Target, vertebrate leucine rich repeat containing 56: QALTGQENLQEVSTLEMCVDTRESSLGNFGAHLPGLLHLKLNNSTISCIRDLGGSLRHLQVLWMCRCSLVDLHGLSSLPSLRELYIAYNGAHELGPLSLLEELEVLDLEGNGVEDMAQVHALALCPHLACLTLEGNPVCSRASPNAPQPQDPSYEYRRAVLDLLPQLSVLDDRPANERHALPAAATTGTDWLLVRDAI

Starting minibinder: FNLKYLVLETKYYPEQRDSIIEQVKELLSEFNGPLYVVDIPIDDDGEILDMRILFFNDDNDDDFDYEKKLEEVKSYRKKR

All structures and binding effects described here are computed rather than measured.

## Candidate 1

The starting design, the first template, receives Y5F, Y13F, I20M and E30I. Binder Y5, in the first strand, lies against target E16 and C18, and helical I20 against target N8; the two loop positions lack steady contacts. Predicted binding is weaker. F5 keeps C18 but loses E16, and M20 leaves N8; either loss may contribute.

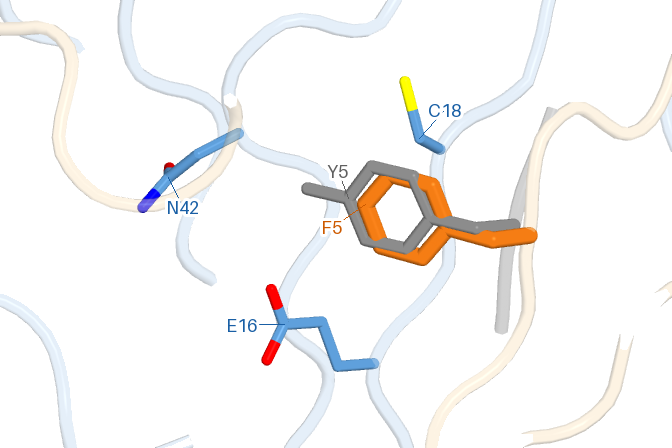
Y5F, with the old side chain gray, the new one orange, and target E16, C18 and N42 blue. Each close-up shows one of several predicted models, with close polar atoms joined by dashes; the text goes by what most predictions agree on, which may be fewer bonds.

## Candidate 2

Y5L is combined with the loop swaps Y13F, R77Y and K79R. Binder Y5 and R77 both touch target E16, the latter through a salt bridge, while K79 grazes target N43. Computed binding goes down sharply. No reliable complex emerges, so contacts cannot identify the cause.

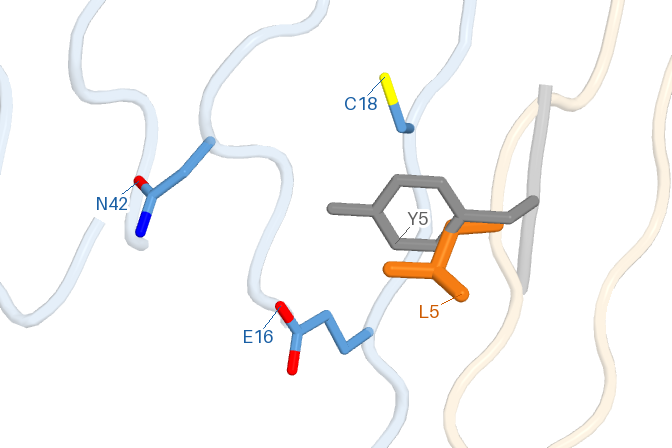
Y5L beside target E16, C18 and N42.

## Candidate 3

L3Q alters a strand residue resting on target M17, and S19Q a helix residue just reaching target N8. The pair is predicted to be very damaging. The binder's placement becomes uncertain, plausibly because polar glutamine suits the methionine contact poorly.

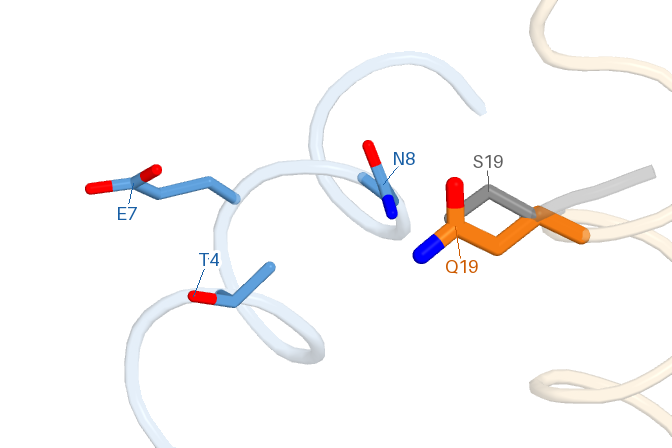
S19Q near target T4, E7 and N8.

## Candidate 4

Y5L returns with R80P. The binder's terminal R80 forms salt bridges with target D107 and E109 and a backbone hydrogen bond to R66. This is a far poorer predicted binder. It has no dependable binding mode, perhaps through losing the aromatic ring, the positive charge or both.

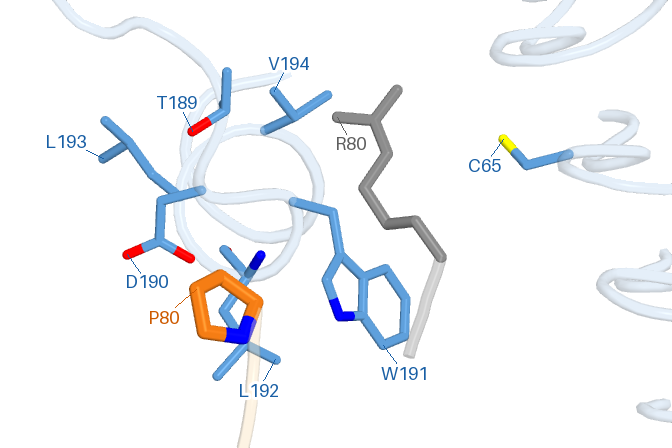
R80P laid onto the template's pose, near target C65 and T189 to V194.

## Candidate 5

Y5F removes the hydroxyl from the ring beside target E16, and R80E reverses the charge facing target D107 and E109. The combination is computed to be unfavorable. The binder shifts, E80 pairs with target K40, and F5 again loses E16. The new salt bridge apparently fails to compensate.

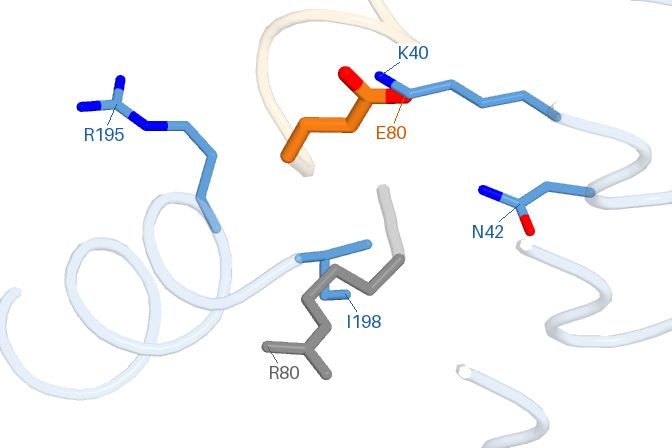
R80E near target K40 and N42, with the old binder laid onto the new pose.

## Candidate 6

L6W enlarges a strand residue touching target L15 and M17, while R77Y replaces the arginine paired with target E16. The swaps are predicted to be tolerated, with binding about unchanged, and are not kept. W6 additionally reaches target F29 and L33, whereas Y77 makes no lasting contact. Better hydrophobic packing may offset the lost salt bridge.

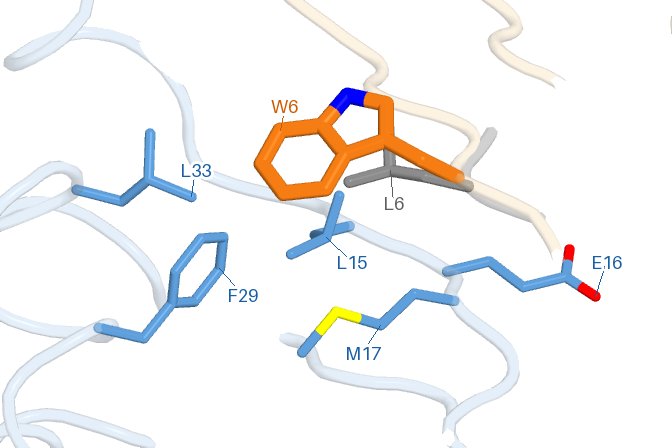
L6W among target L15, M17, F29 and L33.

## Candidate 7

Y12F and I40E alter the binder's first and second strands at positions without steady target contacts. Predicted binding is stronger, and this candidate becomes the template. Neither new residue engages the target, but the binder shifts: its E9 forms a backbone hydrogen bond with target T14, and its T10 meets target V12. The benefit seems indirect and cannot be assigned to either swap.

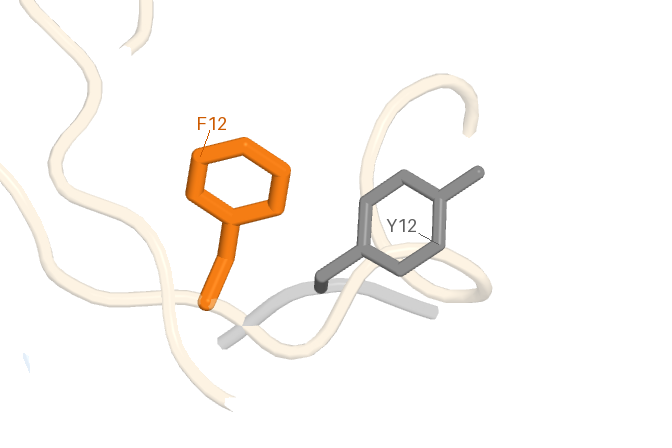
Y12F, with the old binder laid onto the new pose.

## Candidate 8

The swaps are F1I and L27Y. The binder's N-terminal F1 nestles among target V19, S25, L26 and F29, and helical L27 touches target F29 and H32. Computed binding goes down steeply. I1 packs only against L26, and Y27 only against H32. Both lose F29, suggesting that covering this hydrophobic ring matters.

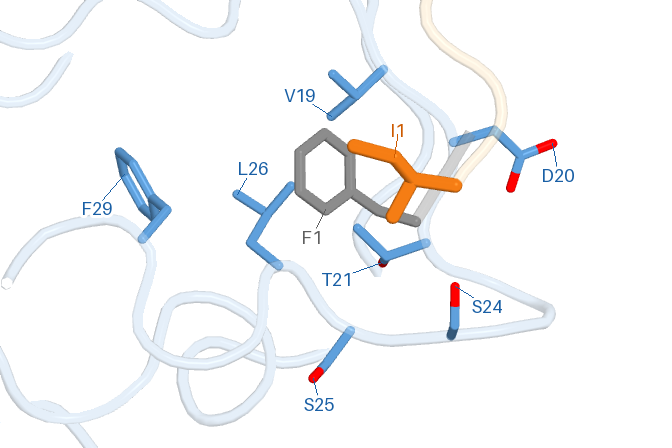
F1I among target V19, S25, L26 and F29.

## Candidate 9

F1I now accompanies the helix swaps S19M, Q23N and K69Y. In the template, S19 hydrogen-bonds to target N8, Q23 touches target L9, and K69 pairs with target E16. Predicted binding is much weaker. N23 retains L9, but the hydrogen bond and salt bridge disappear, and I1 holds only target L26. Polar and hydrophobic losses probably add up.

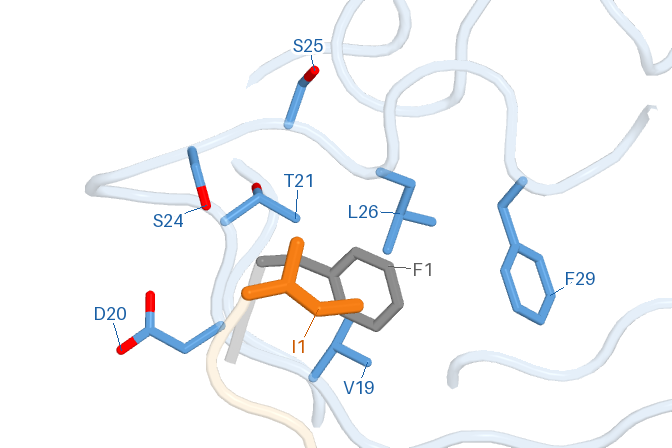
F1I with target V19, S24, L26 and F29.

## Candidate 10

L3A, Y13M, L27I and K69T are made together. Binder L3 contacts target M17, L27 covers target F29 and H32, and K69 bridges to target E16; Y13 has no regular partner. The set is computed to be highly unfavorable. No trustworthy complex results, possibly because three contact points are shortened or reshaped at once.

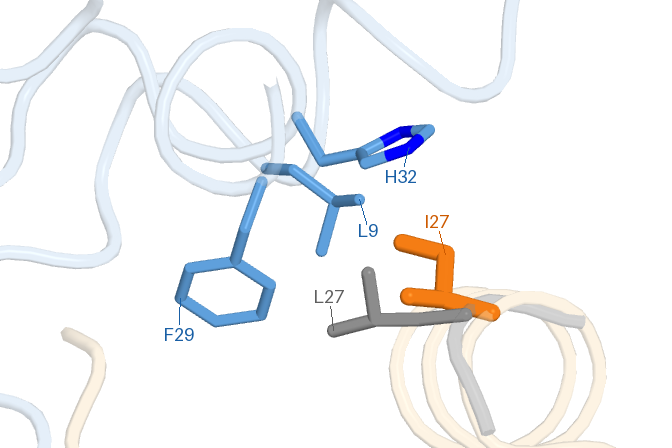
L27I beside target L9, F29 and H32.

## Candidate 11

This candidate carries F1M, L6M, T10G and Q23E. Binder F1 sits by target V19, L26 and F29, L6 on target L15 and M17, T10 on target V12, and Q23 on target L9. It is a better predicted binder and becomes the template.

M1 touches target M17, L26 and F29, and M6 adds F29 to its contacts, suggesting that flexible methionines fit this patch. E23 hydrogen-bonds to target N8 and the backbone of N8 and L9, a role that suits a carboxylate. G10 only skims the surface, but neighboring E9 gains a backbone bond with target S13. No swap can be credited alone.

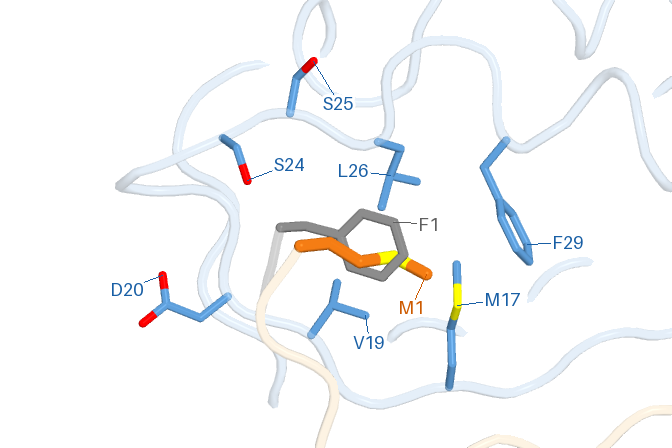
F1M among target M17, V19, L26 and F29.

## Candidate 12

Y5L is paired with K11N in the same strand. Binder Y5 now hydrogen-bonds to target E16 and lies across E16, M17 and C18, whereas K11 merely brushes target E11. The swaps are predicted to be severely damaging. As in the earlier Y5L candidates, no convincing complex forms, which points to the lost ring.

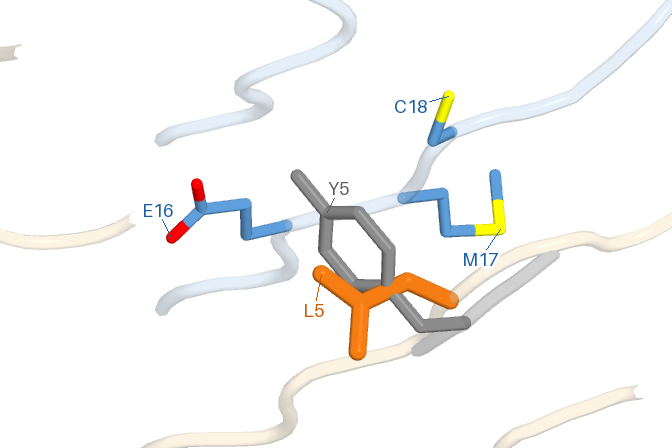
Y5L beside target E16, M17 and C18.

## Candidate 13

Y5K comes with E9H, R77F and K78L. Binder Y5 covers target E16 to C18, E9 pairs with the backbone of target S13 and T14, and R77 and K78 have no stable partners here. Predicted binding is far weaker. The binder cannot be placed reliably; lysine might attract E16, but seemingly cannot replace the ring's packing.

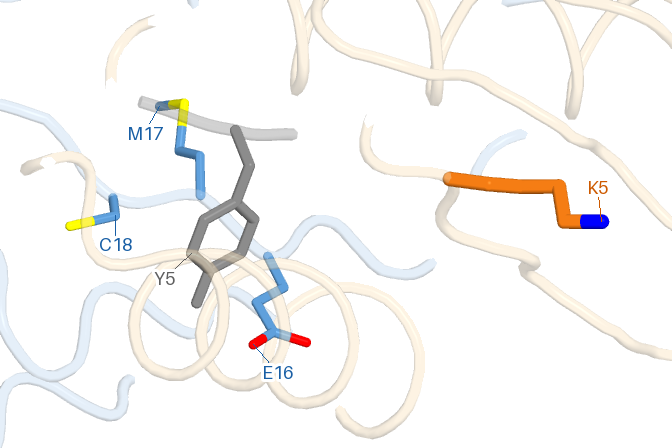
Y5K laid onto the template's pose, beside target E16, M17 and C18.

## Candidate 14

E9H changes the strand residue bonded to target S13 and T14, and F12Y restores tyrosine at a position now touching target E11. Computed binding goes down. Both residues keep their contacts, but binder Q16 loses target N8 and binder I20 loses target L9. The local contacts do not explain the decline.

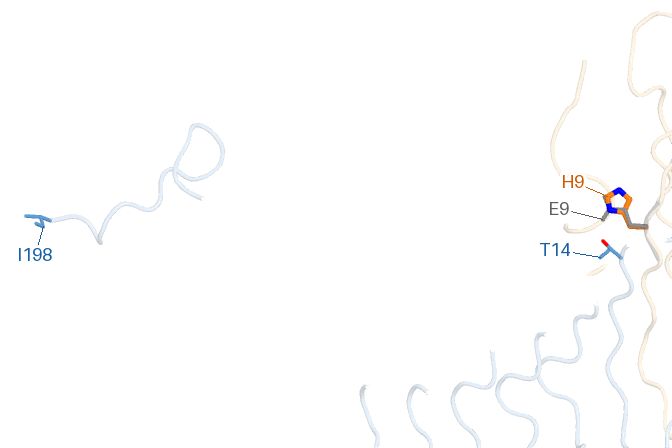
E9H near target T14 and I198.

## Candidate 15

N2W alters a strand residue whose backbone bonds to target D20, and K78S a loop residue without steady contacts. The result is a much poorer predicted binder. W2 keeps the bond and some contacts appear elsewhere, but binder M1 and M6 lose target F29, and Y5 loses target M17. The bulky indole may unseat the strand.

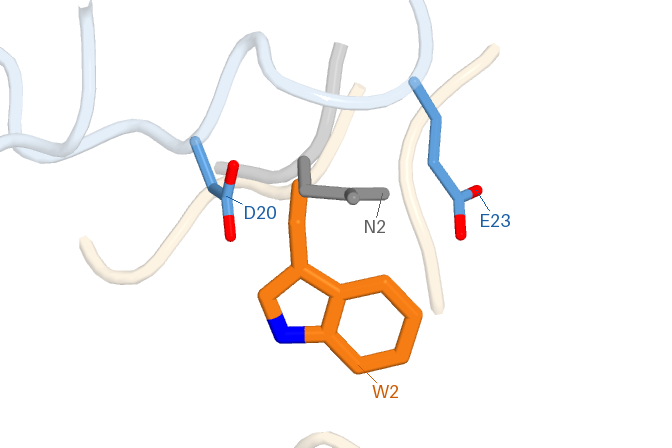
N2W near target D20 and E23.

## Final design and target preferences

Candidate 11 is the best overall and a far better predicted binder than the start, carrying F1M, L6M, T10G, Y12F, Q23E and I40E.

Final sequence: MNLKYMVLEGKFYPEQRDSIIEEVKELLSEFNGPLYVVDEPIDDDGEILDMRILFFNDDNDDDFDYEKKLEEVKSYRKKR

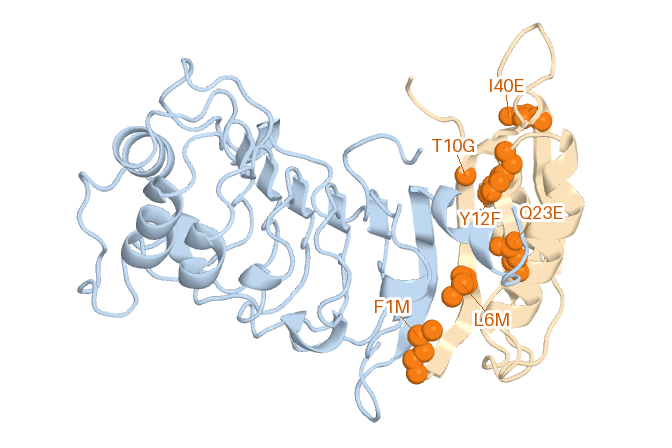
The final complex, with the target pale blue, the binder pale orange, and side chains that differ from the start as orange spheres.

The predictions favor a binder strand, positions 2 to 9, that pairs backbone to backbone with target S13 to D20. Hydrophobic side chains at binder positions 1, 3, 6, 8 and 27 cover the patch around target L15, M17 and F29, with methionine fitting at 1 and 6 and leucine at the others. Tyrosine is preferred at 5, where it offers both packing and a hydrogen bond to target E16. From the binder's helices, glutamate at 23 engages target N8 and L9, polar Q16 and S19 bond to N8, and lysine at 69 complements E16.

Because swaps were always combined, individual liabilities are inferred. The predictions argue most consistently against removing the ring at binder position 5, placing isoleucine at 1, making 3 small or polar, and uncovering target F29. Tryptophan at binder position 2 also looks unfavorable, on thinner evidence.